The target is a polymerase beta nucleotidyltransferase domain-containing protein from Candidatus Nitrosacidococcus.

Target sequence, possibly a single domain of the protein: MLDIQHLQIKFSDGINYLKQNIPDLWSVYVFGSQATGDVWKESDIDLAVLASQPLEELYRYKLQEELIEIFKQEVDLVDLKTVSTVFCMEIINKGQRLFVADSELLDVEFFEDRVFVDYARLNEERAGILTDIYQRGNIY

Starting nanobody, numbered sequentially along the chain: QVQLQESGGGLVQAGGSLRLSCAASGSTVSGKLITWYRQAPGKQREWVATMLVTGSTVYASSVEGRFTLSRDNAKNTVYLQMNSLKPEDTAVYYCNLRDDFVNYWGQGTQVTVSS

Structure prediction before any mutation:
């Protein structure tokens, strides 16, 4: 995983853009190849945001278009409040949190903890289904 | 102190047009995030349109193609041109300006669209 200060500098224009254009922004993450250091020179940029309310889809898309202009390369912008628990877990666990509003740190931590709990519940459900299959499938 | 004055609301028949104004003092509208919201009785406040800090505009799907944001920097005013109005556009319309991470609100202007 790359040094967080390097990533914060590299993505500072995008972070500042998002802070200016998302009124109740809590945090920004980088994920995918940029977060792991497995980058090619023109690898896609994967950014995620967490705000107090979900972004409207057309709003999120417009912000994504403008980030592409800022970085001069492809950008995927993800809203953590609108994607699956599995995807949230991947972003939080394998990505890097590049920005958090100081006054919102507790809210961000609560959201991240909720994702972890929900992810664990999903894994318990899958395990229960497999157990039921084994218990039932041995007859004829 | 930053203040916003909305105007231009009123009663209009379906299919008609209105232009709302949001005049700012104590801050400039240029380079600021400016958003229109609306709230109908018994409903939650709803996003309508935003002028991003870059000057680009984005609209809710329910109004895209009918509503247009514009800005007059000399008058320090943002406009919402509302065409092809429908009864479901009836609401109080609020202007929000964000300056230095603080949100400022106007008091709202009533738009009523009769069928």
């Amino acid at each position: 995983m790359l040094d967080i200060q390097h990533l914060q500098i590299k993505f500072s224009d995008g972070i500042n853009y998002l802070k200016q254009n998302i009124p109740d922004l809590w945090s920004v993450y980088v994920f995918g190849s940029q977060a792991t250091g497995d980058v090619w020179k023109e690898s896609d940029i994967d950014l995620a945001v967490l705000a107090s309310q979900p972004l409207e889809e057309l709003y999120r898309y417009k912000l994504q278009e403008e980030l592409i202009e800022i970085f001069k390369q492809e950008v995927d912008l993800v809203d953590l409040k609108t994607v699956s628990t599995v995807f949230c877990m991947e972003i939080i666990n394998k990505g890097q949190r590049l920005f958090v509003a100081d006054s919102e740190l507790l809210d961000v931590e609560f959201f991240e903890d909720r994702v972890f709990v929900d992810y664990a519940r999903l894994n318990e459900e899958r395990a229960g289904i497999l157990t039921d299959i084994y218990q039932r499938g041995n007859i004829y | 102190q930053v203040q916003l004055q909305e105007s231009g609301g009123g009663l209009v028949q379906a299919g008609g047009s209105l232009r709302l104004s949001c005049a700012a003092s104590g801050s400039t509208v240029s380079g600021k995030l400016i958003t229109w919201y609306r709230q109908a009785p018994g409903k939650q406040r709803e996003w309508v349109a935003t002028m991003l800090v870059t000057g680009s505009t984005v609209y809710a799907s329910s109004v895209e193609g009918r509503f247009t944001l514009s800005r007059d920097n000399a008058k320090n005013t943002v406009y919402l041109q509302m065409n092809s109005l429908k009864p479901e556009d009836t609401a109080v319309y609020y202007c929000n300006l964000r300056d230095d991470f603080v949100n400022y609100w106007g008091q709202g202007t009533q738009v009523t669209v009769s069928s």

Every structure and every effect on binding below was computed from a predicted model of the interface, and none was measured.

The first variant put tyrosine in place of the nanobody's Val58, a CDR2 residue that lay against the target's Leu58, Tyr59 and Lys62. Predicted affinity was far lower than for the starting design, which remained the reference. No reliable binding pose emerged, possibly because an aromatic ring needed more room than the valine had occupied against this helix.

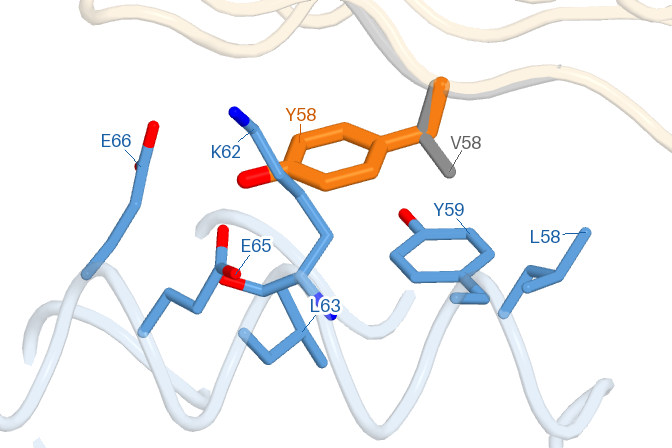
Tyrosine in place of Val58, overlaid on the earlier pose near target Leu58, Tyr59 and Lys62, with the old side chain in gray, the new one in orange and the target's residues in blue. Throughout, dashed lines are the polar contacts of just the one model drawn; the discussion ignores those that don't recur across predictions.

Also in CDR2, glycine replaced Val53, which touched the target's Gln20 and Asn21 and made a backbone hydrogen bond to Asn21. This was expected to be a much weaker binder, and it could not be placed on the target with confidence. Glycine can still form backbone hydrogen bonds, so the likelier costs were lost side-chain packing and a more flexible loop.

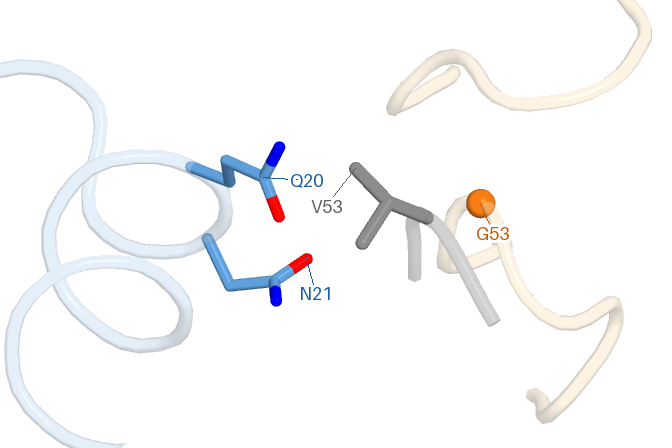
Glycine in place of Val53, overlaid on the earlier pose beside target Gln20 and Asn21.

In CDR3, glutamate took the place of Asn103, which only grazed the target's Pro23. The substitution was predicted to destabilize the complex severely. The new carboxylate sat close to the target's Asp24, and the nanobody's Arg98 lost its hydrogen bonds to the backbone of target Lys19 and Pro23. Repulsion between the two acids may have unsettled the loop.

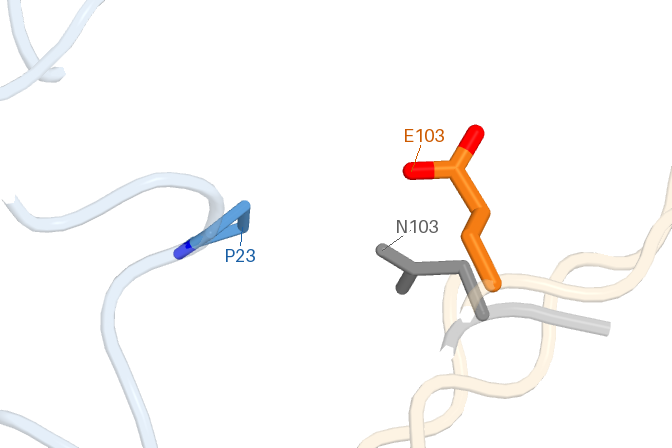
Glutamate in place of Asn103, near target Pro23.

Next came tyrosine in place of Arg98, the CDR3 residue that made those two hydrogen bonds and also rested on the target's Pro23. Predicted affinity was higher, and this variant became the reference. Tyr98 gave up the bond to Lys19, kept one to the Pro23 backbone, and packed against both Gln20 and Pro23. Aromatic rings often sit well on proline, which may have outweighed the lost bond.

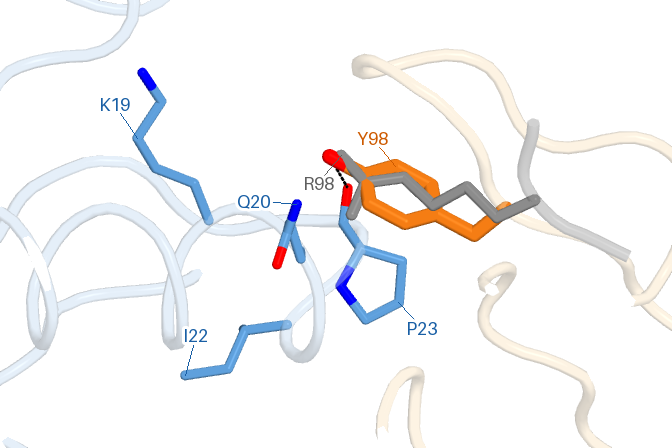
Tyrosine in place of Arg98, with target Lys19, Gln20 and Pro23.

The following variant combined serine in place of Leu33, arginine in place of Ser56 and glutamine in place of Tyr98. Leu33, in CDR1, had covered the target's Asn21 and Pro23, Ser56, in CDR2, had hydrogen-bonded to Glu66, and Tyr98 had lain over Gln20 and Pro23. The result was expected to bind far more weakly than the reference and had no dependable pose. Making two of Pro23's partners polar at once could have been costly, but the three effects could not be separated.

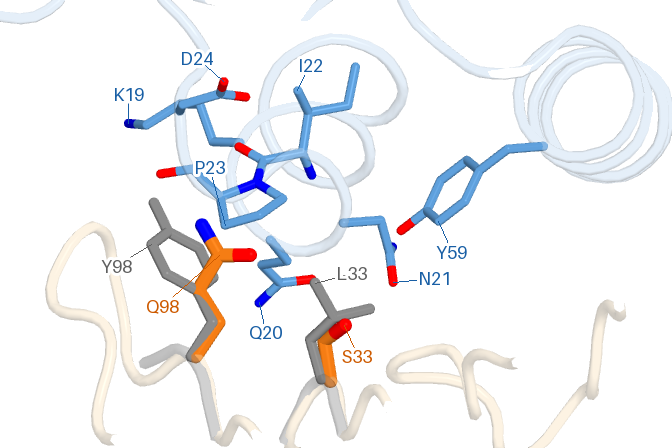
Glutamine in place of Tyr98 and serine in place of Leu33, overlaid on the earlier pose around target Gln20, Asn21 and Pro23.

Another variant had isoleucine in place of both Thr50 and Val53, and phenylalanine in place of Tyr98. In the reference, Thr50 of CDR2 leaned on the target's Tyr59, Val53 on Gln20 and Asn21, and Tyr98 on Gln20 and Pro23. Predicted affinity fell sharply, and the binding pose was uncertain. Each change was chemically modest, but together they added bulk to CDR2 and removed two hydroxyl groups, and any of these could have mattered.

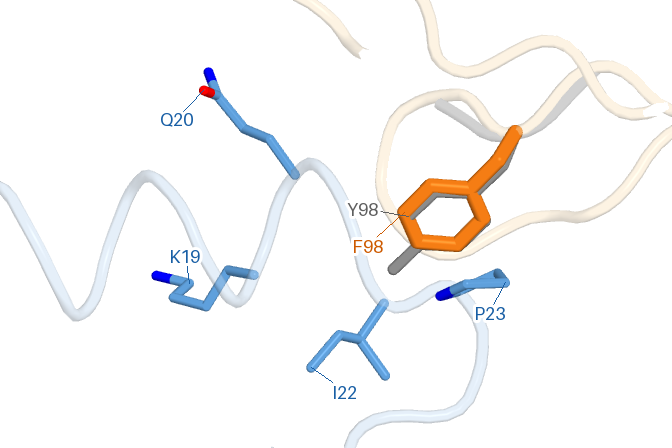
Phenylalanine in place of Tyr98, overlaid on the earlier pose near target Gln20 and Pro23.

CDR3 then received arginine in place of Tyr98, glycine in place of Phe101 and arginine in place of Asn103. The tyrosine had contacted the target's Gln20 and Pro23, the phenylalanine Lys19 and Phe99, and the asparagine just the edge of Pro23. Together the substitutions were predicted to destabilize the complex greatly. Arg98 bonded to the Lys19 backbone, both arginines touched Pro23, and Gly101 made no lasting contact. Arg103 even formed a salt bridge with the target's Asp24, but that apparently could not compensate for the other changes, which included undoing the earlier tyrosine substitution.

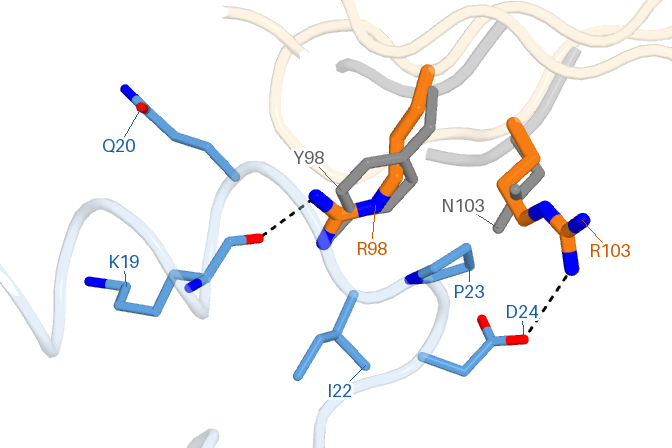
Arginines in place of Tyr98 and Asn103, with target Lys19, Pro23 and Asp24.

Asparagine in place of Tyr98 changed only the residue that lay over the target's Gln20 and Pro23. This variant was expected to be a much weaker binder. Asn98 still touched Pro23 but lost the Gln20 contact and the backbone hydrogen bond, while the nanobody's Val58 came away from target Leu58. Asparagine was probably too short to do what either tyrosine or arginine had done here.

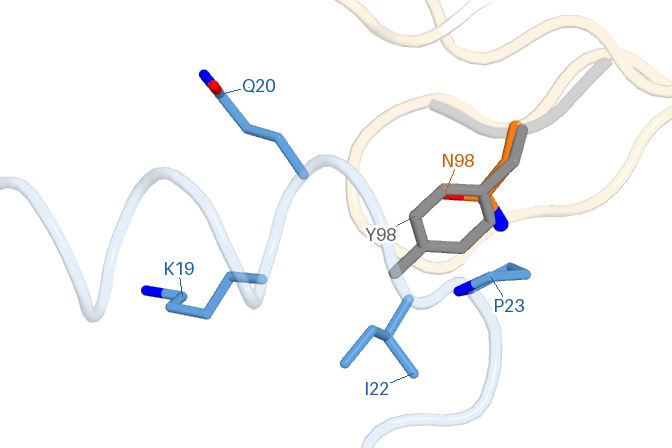
Asparagine in place of Tyr98, near target Gln20 and Pro23.

Back in CDR1, arginine replaced Leu33, which sat against the target's Asn21 and Pro23. Predicted affinity was far below that of the reference. With no trustworthy pose, there were no contacts to explain why this long, charged side chain fared poorly in this particular sequence.

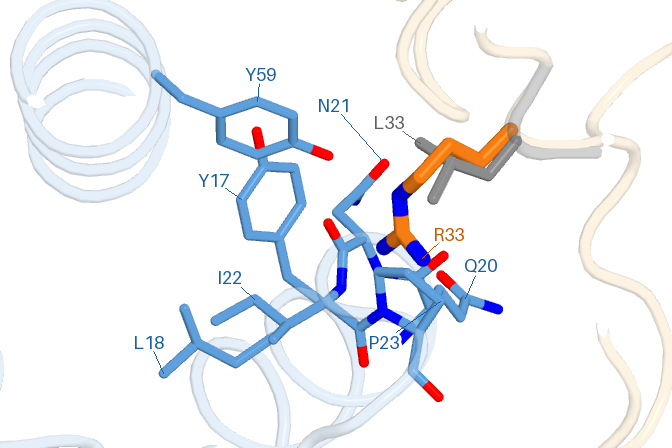
Arginine in place of Leu33, overlaid on the earlier pose near target Asn21, Pro23 and Tyr59.

The next variant carried asparagine in place of Leu33, tyrosine in place of Ser56 and glutamate in place of Thr57. Leu33 had packed against the target's Asn21 and Pro23, Ser56 had bonded to Glu66, and Thr57 had brushed Lys62. The set was predicted to destabilize the complex. Asn33 hydrogen-bonded to the target's Asn21 and Tyr59 but left Pro23. Tyr56 lay against Lys62 and Glu66, with its hydrogen bond now going to Lys62, and Glu57 found no stable partner. The new bonds may not have repaid the lost Pro23 packing and Glu66 bond, though no single substitution could be blamed.

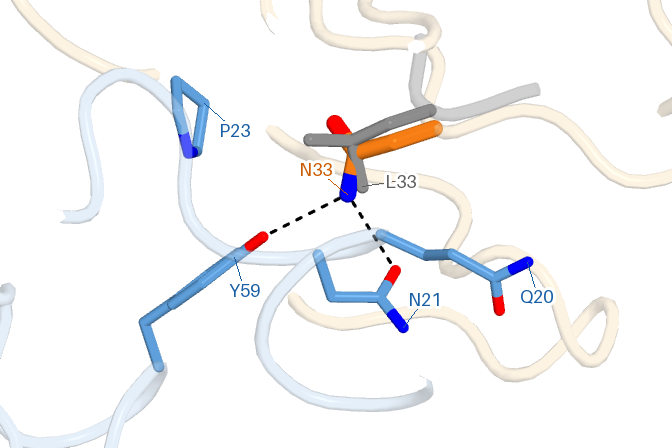
Asparagine in place of Leu33, with target Asn21, Pro23 and Tyr59.

Within CDR2, tyrosines went in place of Leu52 and Val58, and lysine in place of the nanobody's own Tyr59. Leu52 had nestled among the target's Asn21, Tyr59 and Leu63, and Val58 against its Leu58, Tyr59 and Lys62, while the nanobody's Tyr59 hardly reached target Leu58. A far weaker binder was predicted, with no well-defined pose. Tyr58 had already done badly alone, and a second ring may have added to the crowding.

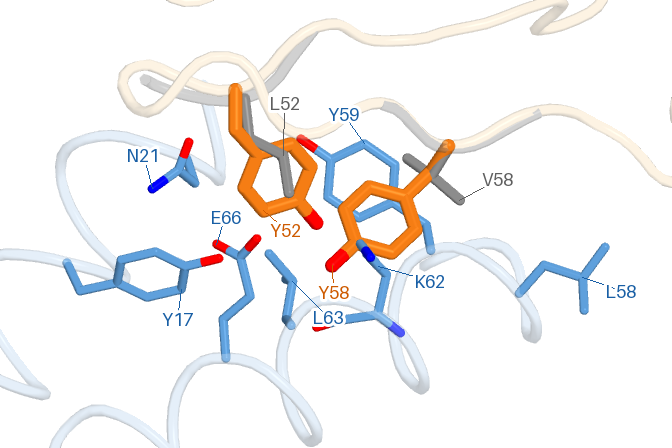
Tyrosines in place of Leu52 and Val58, overlaid on the earlier pose near target Asn21, Tyr59, Lys62 and Leu63.

Phenylalanine in place of the nanobody's Tyr59 removed just a hydroxyl from a residue that skimmed the target's Leu58. Predicted affinity was lower. The faint contact persisted, while elsewhere the nanobody's Leu52 lost touch with target Leu63 and its Asn103 gained a hydrogen bond to target Asp24. The effect may have been indirect, since the local contacts did not account for it.

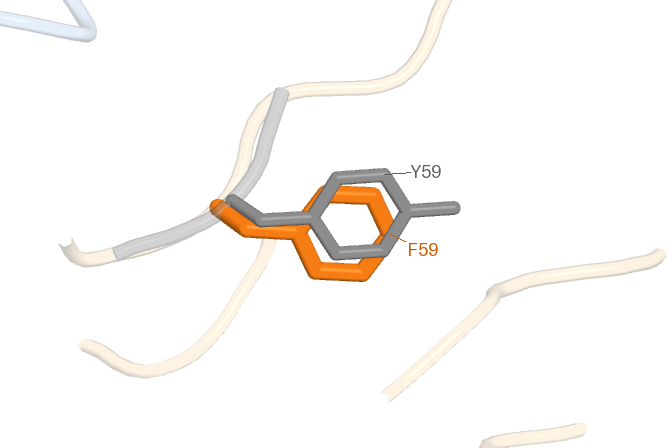
Phenylalanine in place of the nanobody's Tyr59, with no target residue near enough to draw.

Another combination put arginine in place of Leu33, glycine in place of Phe101 and isoleucine in place of Asn103. The leucine had contacted the target's Asn21 and Pro23, the phenylalanine Lys19 and Phe99, and the asparagine, only lightly, Pro23. This variant was predicted to stabilize the complex and became the new reference.

Arg33 kept the packing on Asn21 and Pro23 and added hydrogen bonds to the Asn21 backbone and the target's Tyr59. Ile103 settled against Pro23, and Gly101 had no steady contact. The nanobody's Val53 and Thr54 also reached target Tyr17, while its Val58 left target Leu58. Because Arg33 alone had been strongly unfavorable, its fit probably depended on one or both CDR3 changes, perhaps through a small shift in how the nanobody sat.

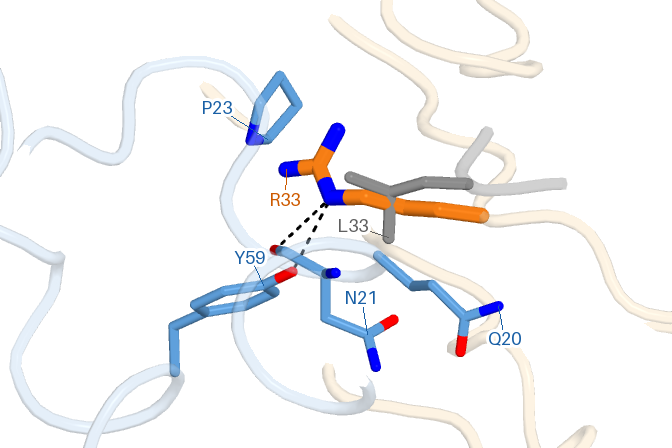
Arginine in place of Leu33, with target Asn21, Pro23 and Tyr59.

On this new background, tyrosine replaced Thr50, which rested against the target's Tyr59. Predicted affinity dropped steeply, and no convincing pose remained. The space beside that target ring was probably too tight for a second one.

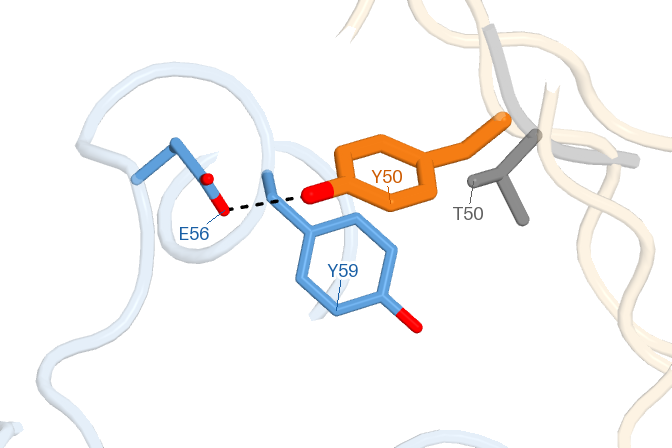
Tyrosine in place of Thr50, overlaid on the earlier pose near target Glu56 and Tyr59.

Threonine in place of Ser56 added a methyl group to a residue hydrogen-bonded to the target's Glu66. The variant was expected to be a weaker binder than the reference. Thr56 kept the bond and gained packing against Lys62 and Glu66, so the contacts offered no clear reason for the decline.

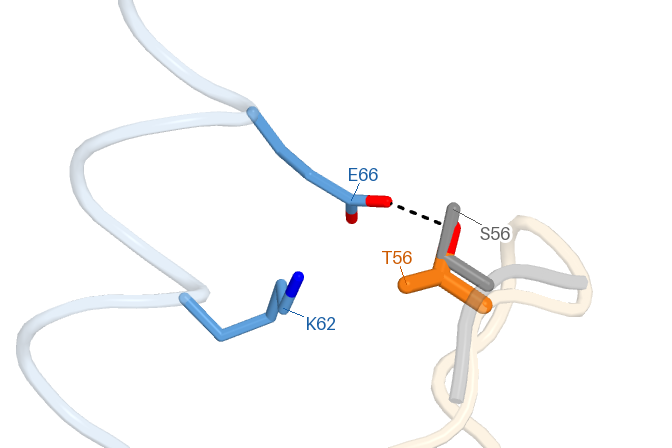
Threonine in place of Ser56, beside target Lys62 and Glu66.

The best design overall carried Arg33, Tyr98, Gly101 and Ile103. It had a confidently modelled interface and far higher predicted affinity than the starting nanobody.

Final sequence: QVQLQESGGGLVQAGGSLRLSCAASGSTVSGKRITWYRQAPGKQREWVATMLVTGSTVYASSVEGRFTLSRDNAKNTVYLQMNSLKPEDTAVYYCNLYDDGVIYWGQGTQVTVSS

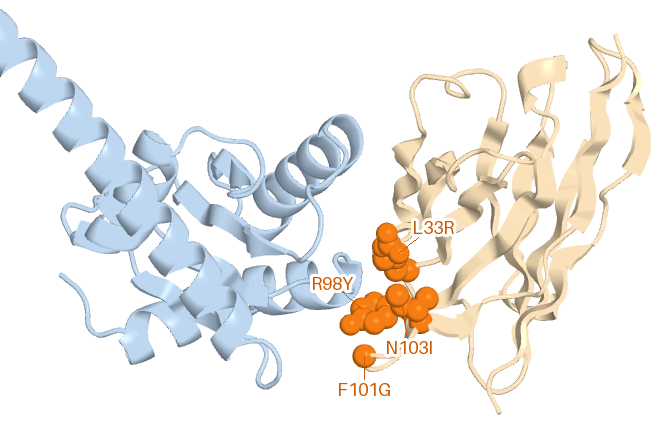
The final complex, with the target in pale blue, the nanobody in pale orange and side chains that differ from the start as orange spheres.

For this target, the predictions favored a binder that covered two neighboring patches. Around the target's Gln20, Asn21 and Pro23, they preferred side chains with substantial packing surface. Tyrosine at nanobody position 98 was the one gain isolated by a single substitution. Arginine at 33, bridging target Asn21 and Tyr59, was favored only together with Gly101 and the nonpolar Ile103.

On the target helix bearing Tyr59, Lys62, Leu63 and Glu66, the predictions favored leaving the nanobody's original residues in place. Framework Trp47 lay against target Glu56 and Tyr59, compact Thr50, Leu52 and Val58 supplied packing, and the small hydroxyl-bearing Thr54 and Ser56 bonded to Glu66. Val53 tied the same loop to target Tyr17, Gln20 and Asn21.

The predictions disfavored tyrosine at nanobody positions 50 and 58, glycine at 53, a short polar residue at 98, and an acid at 103 next to the target's Asp24. Even threonine at 56 and phenylalanine at 59 lowered predicted affinity, and an extra hydrogen bond or salt bridge was no guarantee of a better modelled complex.